The target was a VOC domain-containing protein, and the sequence used may represent just one domain of it. The site combined the face of several strands with neighbouring proline-rich loops.

Target sequence: MIEIATTVLTVEDVDRAGDFWRAALGYVNRRAPTDDWVILDPAAGKGAAPSIALSRTGYPQHYPPRLHLDIYADDQAAEIERLRGLGARDVAWDGYPPDADFVVMEDTEGNRFCVVDAPDWFEPGGRERRT

Starting design, a 93-residue helical minibinder: GDDDSFAAIIMRQYRDRYIDRLMRELGINYYVAELLYDIRYNLFWKGDEAAAAEYIRQVLAELPNYSEEQQAGILANVAETIEQYVERQRRRQ

Backbone model:
């Protein structure tokens, strides 16, 4: 058995990206960050969600990416507005279907991701912790 | 180009979610859900009305396999797709 434990994002500024992703996901530093590295873990009570790590790079973003993140939202409109307030930007993209269930955004570093209107079976932060 | 490759990544995931939603909401199999998506794809991204009409014909051929309630849902999806396409074409004019 294997699991995806950590997704590593390359970023220009670890502190700036860390501020964004900690607030966006409700994550915390595993350890004190350095100028070029930090691991963000789900906060206590968020279950077994995977970690995100941020690695500083001097290289510019290259598109198209070989990896893409879909982030599910239980209230998509509210989460998009919240993410904008944290510094996310909408991507000017003309590929949307008329009833798209997703919005393409960038983090503070120019990393694109989708905010998806979560399907009914989705449990935010993993399952609620009680069976 | 590069935009086409990014669009392909996004649209493949959207396609999977769209098909899965139709199967759950309409109680239809993967084949019919895929036909419904193919109507949308040919209208909105290919601009190929003849191909979309052929997929509509194939959907109609599958209707007898479903209950009246399921048939109504399938046909409502086709109608909604056509309405959205016609509205988008009007806006471009």
């Amino acid at each position: 058995m294997i699991e995806i434990a950590t997704t590593v994002l390359t970023v220009e500024d670890v502190d700036r990206a860390g501020d964004f992703w900690r607030a966006a996901l409700g994550y915390v530093n595993r350890r004190a960050p350095t100028d070029d590295w930090v691991i963000l873990d789900p906060a206590a009570g968020k279950g077994a969600a995977p970690s995100i790590a941020l690695s500083r790079t001097g290289y510019p973003q290259h598109y198209p990416p070989r990896l893409h993140l879909d982030i599910y939202a239980d209230d998509q409109a509210a989460e998009i507005e919240r993410l904008r307030g944290l510094g996310a930007r909408d991507v000017a993209w003309d590929g949307y279907p008329p009833d798209a269930d997703f919005v393409v955004m960038e983090d503070t570093e120019g990393n694109r991701f989708c905010v998806v209107d979560a399907p009914d079976w989705f449990e935010p932060g993993g399952r609620e912790r009680r069976t | 180009g590069d935009d086409d490759s990014f669009a392909a990544i996004i649209m493949r995931q959207y396609r999977d979610r769209y098909i899965d939603r139709l199967m759950r909401e309409l109680g239809i199999n993967y084949y019919v859900a895929e036909l419904l998506y193919d109507i949308r794809y040919n209208l909105f991204w290919k601009g190929d009305e003849a191909a979309a009409a052929e997929y509509i014909r194939q959907v109609l051929a599958e209707l007898p396999n479903y209950s009246e309630e399921q048939q109504a849902g399938i046909l409502a999806n086709v109608a909604e797709t056509i309405e959205q396409y016609v509205e988008r074409q009007r806006r471009r004019q």

The target's strands contributed hydrophobic F102, V104, C114 and V116, along with D70, Y72 and R112. Its loops supplied Y63 to P65, H68, W93 and the stretch from G95 to D101. All structures here were models, and every effect on binding was calculated rather than measured. Each step mutated the best binder so far, called the template, and was compared with it.

Step 1 made F6Q/I10S/R24L/Q84K. Binder F6 had rested against target P65, H68, W93, V104 and R112, and binder I10 against target H68, W93, F102 and C114. Binder R24 had touched target W121, and binder Q84 target P98. As for this combination, the binder ended up with far worse predicted binding, and the template stayed. The variant could not be placed reliably. Putting polar side chains at both 6 and 10 may have stripped too much hydrophobic cover, though no mutation was isolated.

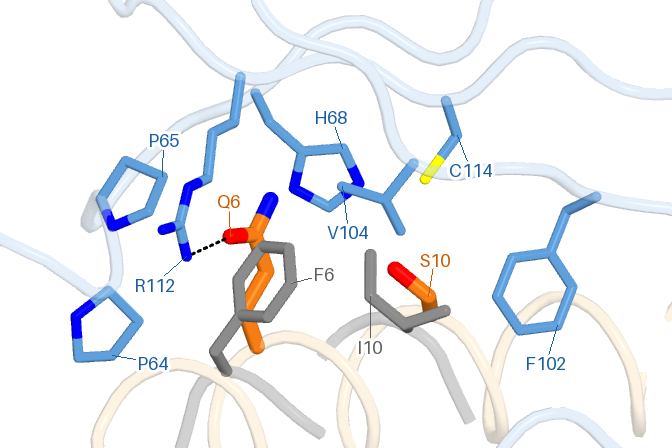
F6Q and I10S near target P65, H68, F102 and R112, with old side chains gray, new ones orange and target residues blue. These views use one predicted model apiece and draw its polar contacts as dashes; some don't hold up in repeat predictions, and the text doesn't count them.

Step 2 made Q13E/R17K/F44M/Q84H. In helix 1, binder Q13 had grazed target D70, while binder R17 formed salt bridges to target D70 and D101 and lay against V116. Binder F44 and Q84 had both met target P98. The variant was predicted to bind far less avidly than the template and was dropped. Its position on the target was uncertain. Adding an acid near target D70 while replacing the bridging arginine was one plausible cause among several.

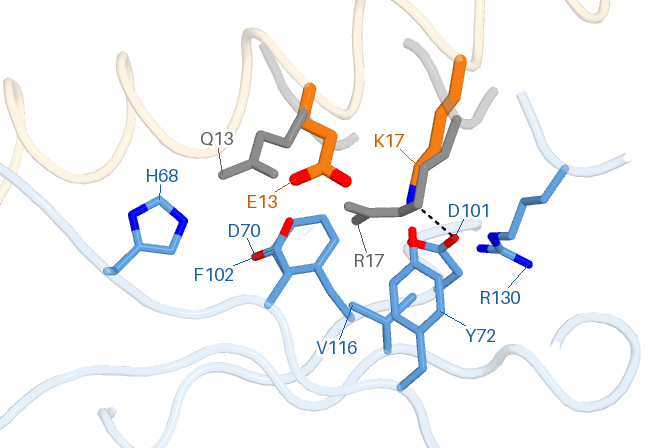
R17K and Q13E with target D70, Y72, D101 and V116.

Step 3 made R88H in helix 4, where the arginine had hydrogen-bonded to the backbone of target Y96. In the model, it seemed that R88H left affinity about where it was, so the template was unchanged. The shorter histidine made no lasting contact, and binder Y14 lost touch with target D101. The backbone hydrogen bond was apparently dispensable.

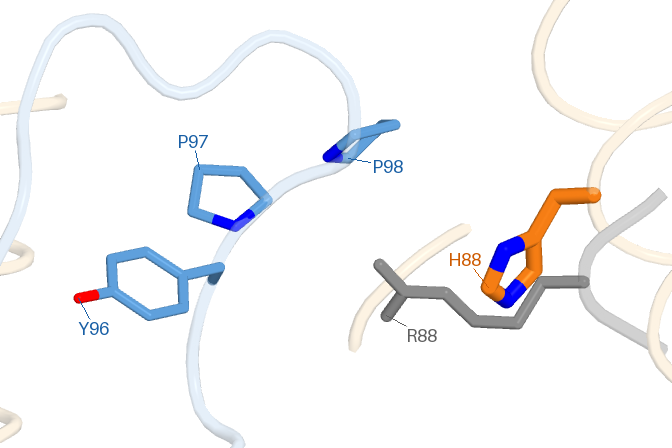
R88H beside target Y96, P97 and P98.

Step 4 made R24K in helix 1, where the arginine had leaned on target W121. R24K had an essentially neutral influence on predicted binding and was not kept. The lysine formed a salt bridge with target D120 instead, probably trading one modest peripheral contact for another.

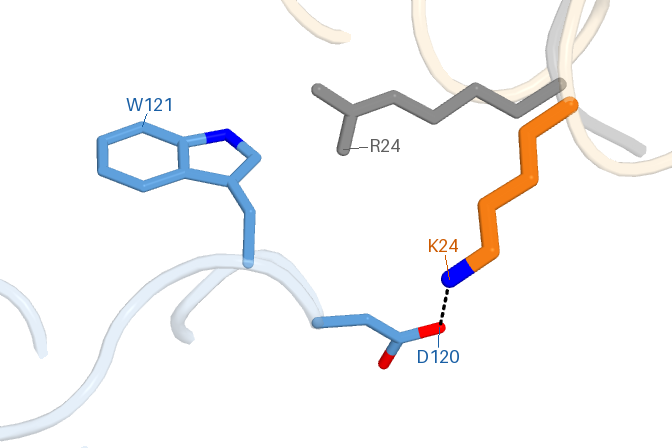
R24K with target D120 and W121.

Step 5 made Y14Q in helix 1. The tyrosine had nestled against target P97, D101 and F102. With Y14Q, the binder ended up binding worse in the calculation, and the tyrosine was retained. Glutamine touched only target F102, and binder R88 lost its hydrogen bond to target Y96. A broad ring probably filled the space between the loop proline and the strand phenylalanine better than a slim polar chain could.

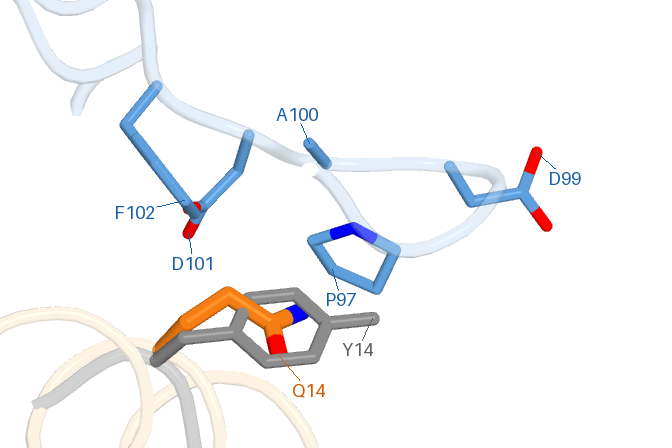
Y14Q among target P97, D101 and F102.

Step 6 made W45Q in helix 2. The tryptophan had hydrogen-bonded to the backbone of target G95 and lain against P97. The W45Q variant was expected to bind more avidly and became the template. Glutamine preserved the hydrogen bond but gave up the proline contact, and binder R40 lost its salt bridge to target D99. A smaller, flexible donor may have suited this loop better, although the contacts alone did not explain the gain.

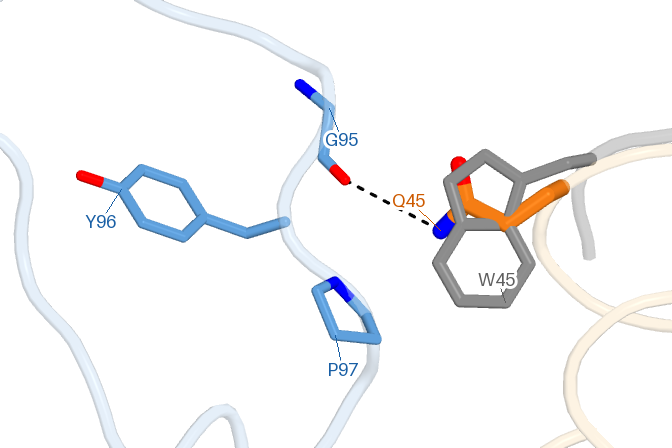
W45Q alongside target G95, Y96 and P97.

Step 7 made E25A in helix 1, where the glutamate had sat near the similarly charged target D120. It appeared that E25A left predicted affinity much as it was, and the template stood. Alanine had no persistent partner on the target. Any repulsion it relieved was presumably weak, as is common between charges exposed to water.

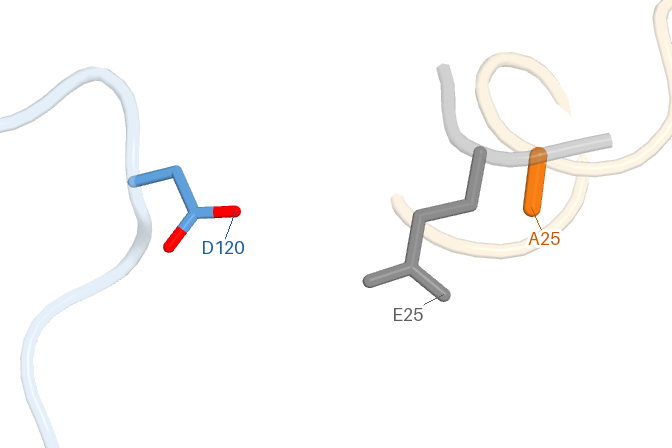
E25A near target D120.

Step 8 made I10V. In the current template, this helix 1 isoleucine had contacted target W93, F102 and C114. The mutation neither favored nor disfavored modelled binding appreciably and was set aside. Valine reached the same residues, suggesting that this hydrophobic patch tolerated the loss of a methylene group as long as the side chain remained nonpolar.

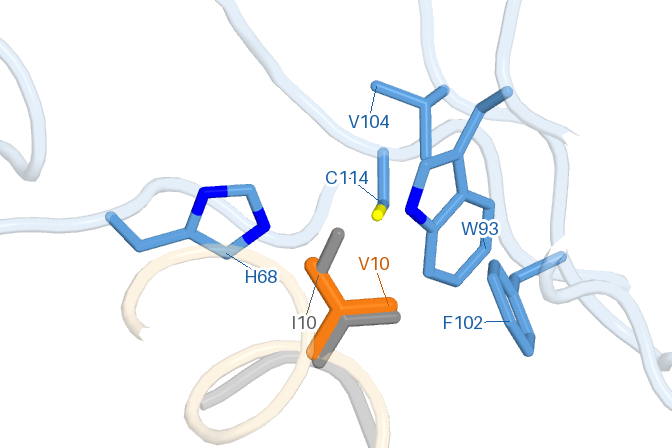
I10V facing target W93, F102 and C114.

Step 9 made R17V. The arginine had paired with target D70 and D101 and rested on V116. As for R17V, predicted binding ended up far worse, and the arginine stayed. No dependable arrangement of the complex emerged. Valine has neither the reach nor the charge to engage the aspartates, so this single mutation pointed to binder R17 as an anchor.

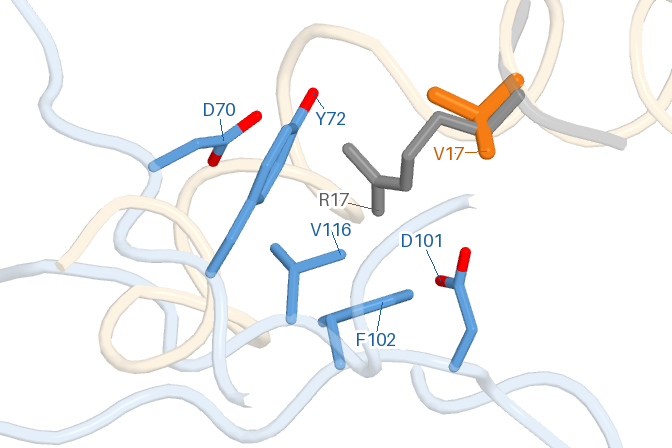
R17V, overlaid on the earlier design's pose, with target D70, D101 and V116.

Step 10 made E80Q in helix 4, where the glutamate had been close to another negative charge, target D99. The variant was predicted to bind about as well as the template and was not carried forward. Glutamine only brushed the aspartate. As at binder position 25, removing an apparent charge conflict seemed to be worth little.

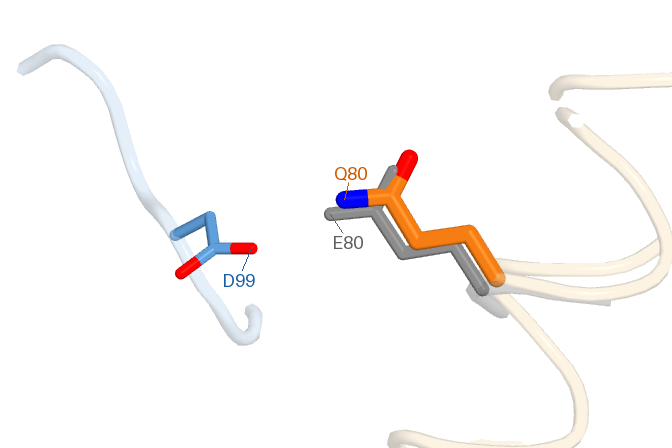
E80Q next to target D99.

Step 11 made D2Y in the N-terminal loop, where the aspartate had touched target Y63 and P64. By the calculation, D2Y seemed to leave affinity where it was, and the template was kept. Tyrosine hydrogen-bonded to target Q61 and spread over Q61, Y63, P64 and P65. The wider contact may have counted for little because a chain end tends to be mobile.

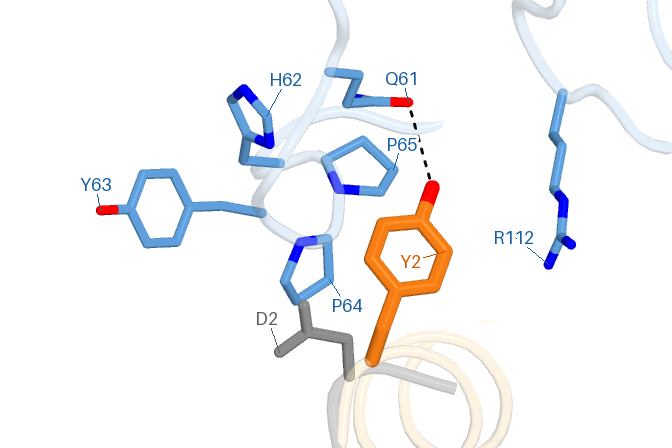
D2Y with target Q61, Y63, P64 and P65.

Step 12 made F6E/I10Y/G47F/E80K. Binder F6 had lain against target P65, H68, V104 and R112, and binder I10 against target W93, F102 and C114. Binder G47, in a loop, had no stable contact, and binder E80 sat near target D99. Together these mutations favored predicted binding, and all were carried into the new template.

Binder E6 formed a salt bridge with target R112 and touched P64 and P65. Binder Y10 kept the isoleucine's partners and added target H68 and V104, which the phenylalanine at 6 had covered before. Binder K80 paired with target D99, while binder F47 made no steady contact. Elsewhere, binder R88 gained contact with target P98 and binder D2 left target P64. The larger ring at 10 may have taken over the hydrophobic work and freed position 6 to match a charge, but the credit belonged to the set.

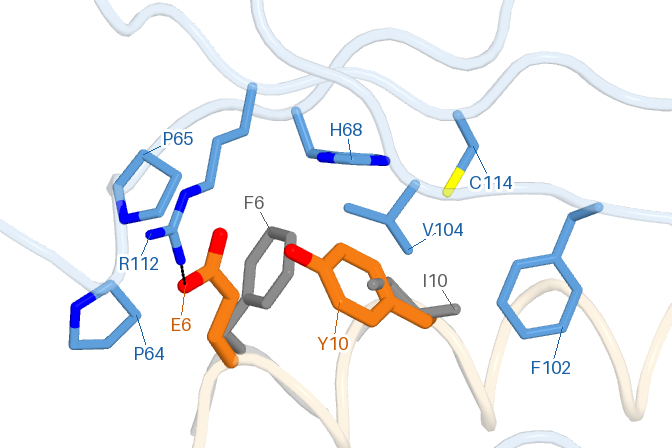
I10Y and F6E with target H68, F102, V104, R112 and C114.

Step 13 made E6Q/Y10R/M11Q/Y14H, all in helix 1. Binder E6 had bridged to target R112, and binder Y10 had covered the patch around target F102. Binder M11 had touched target W93, P97 and F102, and binder Y14 target P97, D101 and F102. As for this set, the binder ended up with much poorer predicted binding, so the template stood. The model found no trustworthy placement. Making the helix face polar or charged probably spoiled its match to the nonpolar surface, in keeping with Y14Q, though the individual contributions were unresolved.

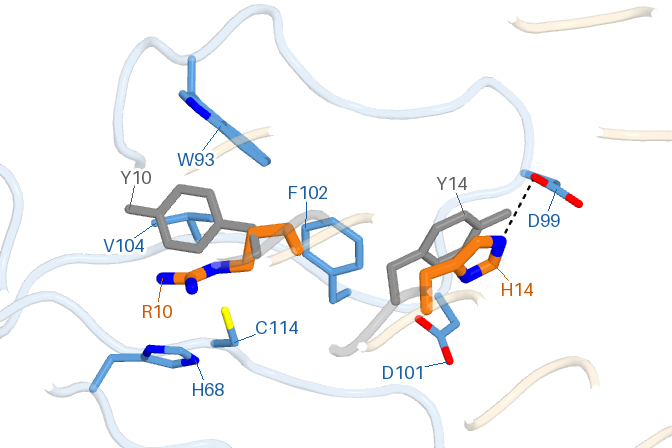
Y10R and Y14H near target H68, W93, D101 and F102.

Step 14 made Q13S in helix 1, where the glutamine had by now formed a hydrogen bond to target D70. The Q13S variant was predicted to bind more avidly and became the template. Serine made a hydrogen bond to the same aspartate, so the contacts offered no direct explanation. A short hydroxyl side chain may have supplied the bond with less crowding and less flexibility to lose.

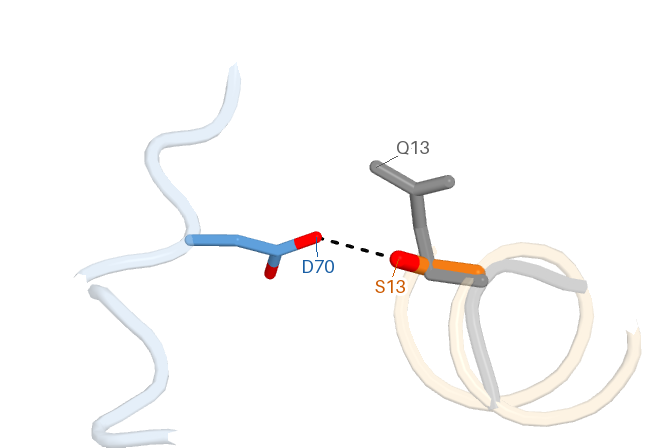
Q13S beside target D70.

Step 15 made D4N in the N-terminal loop, where the aspartate had only skimmed target P64. It seemed that D4N left computed affinity unchanged, and it was not adopted. Asparagine was equally marginal, so the charge here probably mattered little.

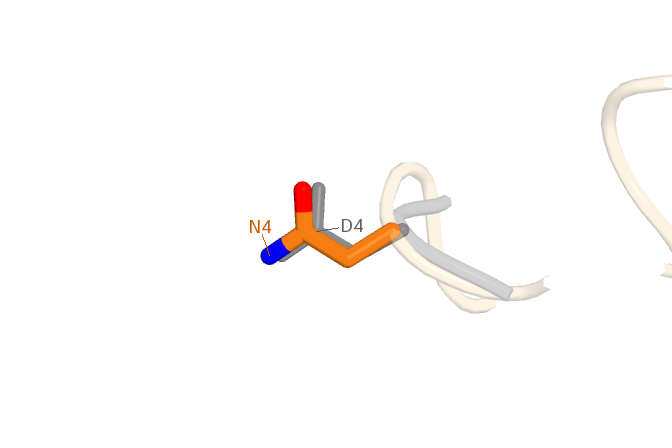
D4N, with no target residue near enough to be drawn.

Step 16 made K80I in helix 4, replacing the lysine that had paired with target D99. K80I had a neutral influence on modelled binding, and the lysine remained in the template. Isoleucine made no sustained contact. Together with E80Q, this suggested that position 80 was permissive and that its salt bridge was unlikely to account for the gain in step 12.

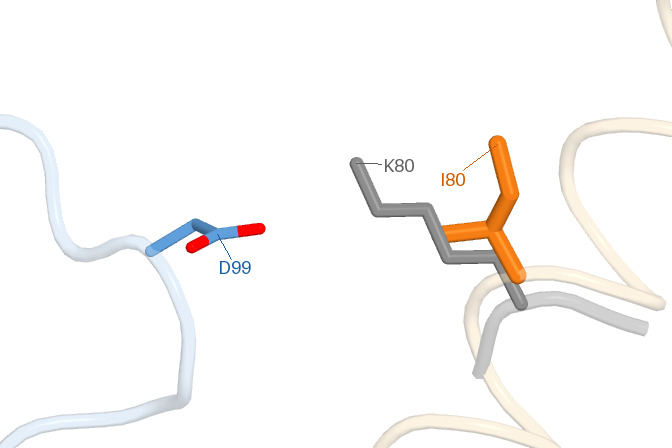
K80I near target D99.

Step 17 made F44K in helix 2, where the phenylalanine had lain against target P98. With F44K, the binder ended up binding far worse in the prediction, and the mutation was discarded. Lysine scarcely reached the proline, and the interface shifted. Binder Q45 lost its hydrogen bond to target G95, binder K80 lost target D99 while binder K46 came to touch it, and binder I9 moved from target H68 to P64. Aromatic rings stack well on proline, and this one probably helped hold the binder in register with the loop.

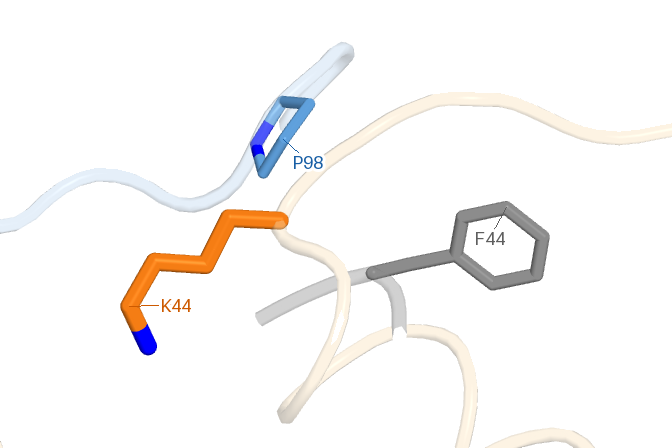
F44K at target P98, with the old binder overlaid on the new pose.

Step 18 made R17M, replacing the arginine that bridged target D70 and D101 and touched D101 and V116 with its side chain. The variant was expected to bind far less avidly than the template, which was retained. Its docking was too uncertain to interpret. Methionine is long but uncharged, so this result and R17V together implied that the charged, hydrogen-bonding guanidinium group mattered and that nonpolar bulk could not replace it.

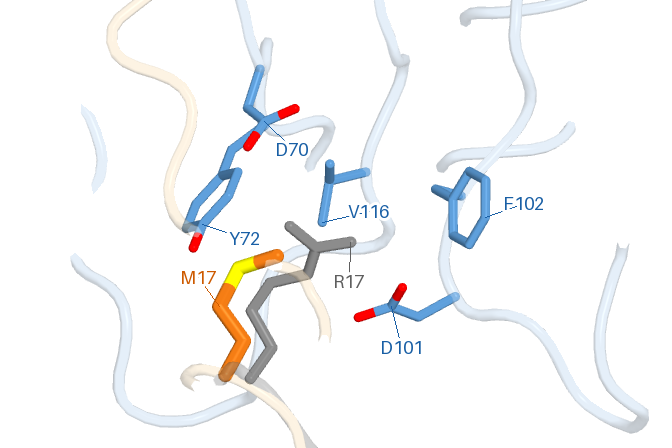
R17M, overlaid on the earlier design's pose, with target D70, D101 and V116.

Step 19 made E6R/S13V/D20M/R24Y along helix 1. Binder E6 had paired with target R112 and touched P64, and binder S13 had hydrogen-bonded to target D70. Binder D20 and R24 had no regular partners in this template. It appeared that the set left predicted affinity far lower, and it was not kept.

Binder R6 touched target P65 but sat against the like-charged R112, and binder V13 only grazed target D70. Binder M20 and Y24 met target W121, with Y24 also on D120. Binder R21 gained a salt bridge to target D101, a hydrogen bond to the D117 backbone and contact with P119. The charge reversal and the lost hydrogen bond plausibly outweighed these additions, though neither was tested alone.

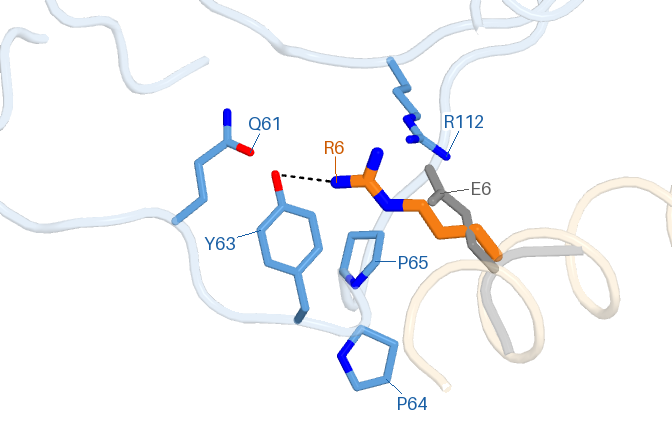
E6R with target P64, P65 and R112.

The best design overall was the template from step 14, carrying F6E/I10Y/Q13S/W45Q/G47F/E80K. It was predicted to bind far better than the starting design, with a confidently modelled interface.

Final sequence: GDDDSEAAIYMRSYRDRYIDRLMRELGINYYVAELLYDIRYNLFQKFDEAAAAEYIRQVLAELPNYSEEQQAGILANVAKTIEQYVERQRRRQ

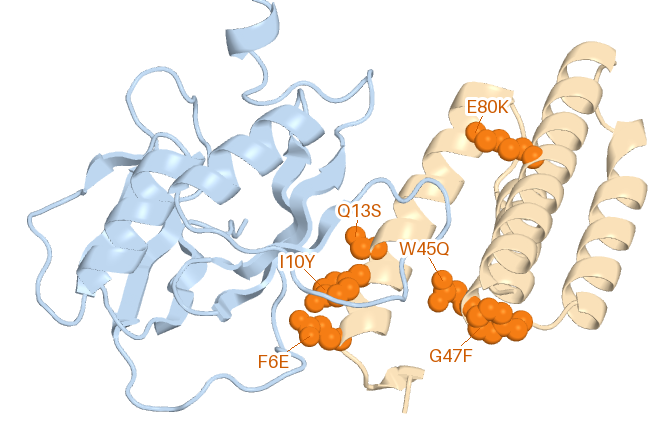
The whole final complex, with the target pale blue, the binder pale orange and side chains that differ from the start as orange spheres.

The predictions favored a binder whose first helix matched both the hydrophobic patch and the charges around it. Binder position 17 called for arginine, reaching target D70 and D101, with a small hydrogen-bond donor such as serine at 13 also serving D70. Position 14 favored an aromatic ring against target P97 and F102, next to the nonpolar M11 of the binder. Position 10 suited a hydrophobic or aromatic side chain over target W93, F102 and C114. Tyrosine there and glutamate at 6, facing target R112, belonged to the best design, although they were supported only as part of a group.

At the target's G95 to P98 loop, the models favored phenylalanine at binder 44 against the proline and glutamine over tryptophan at 45 for the backbone hydrogen bond. They argued against nonpolar replacements at 17, lysine at 44, glutamine at 14 and a broadly polar face on helix 1, and less certainly against a positive charge at 6. Single mutations at binder 2, 4, 24, 25, 80 and 88 barely moved predicted binding, so extra contacts or better charge matching at those edges offered little.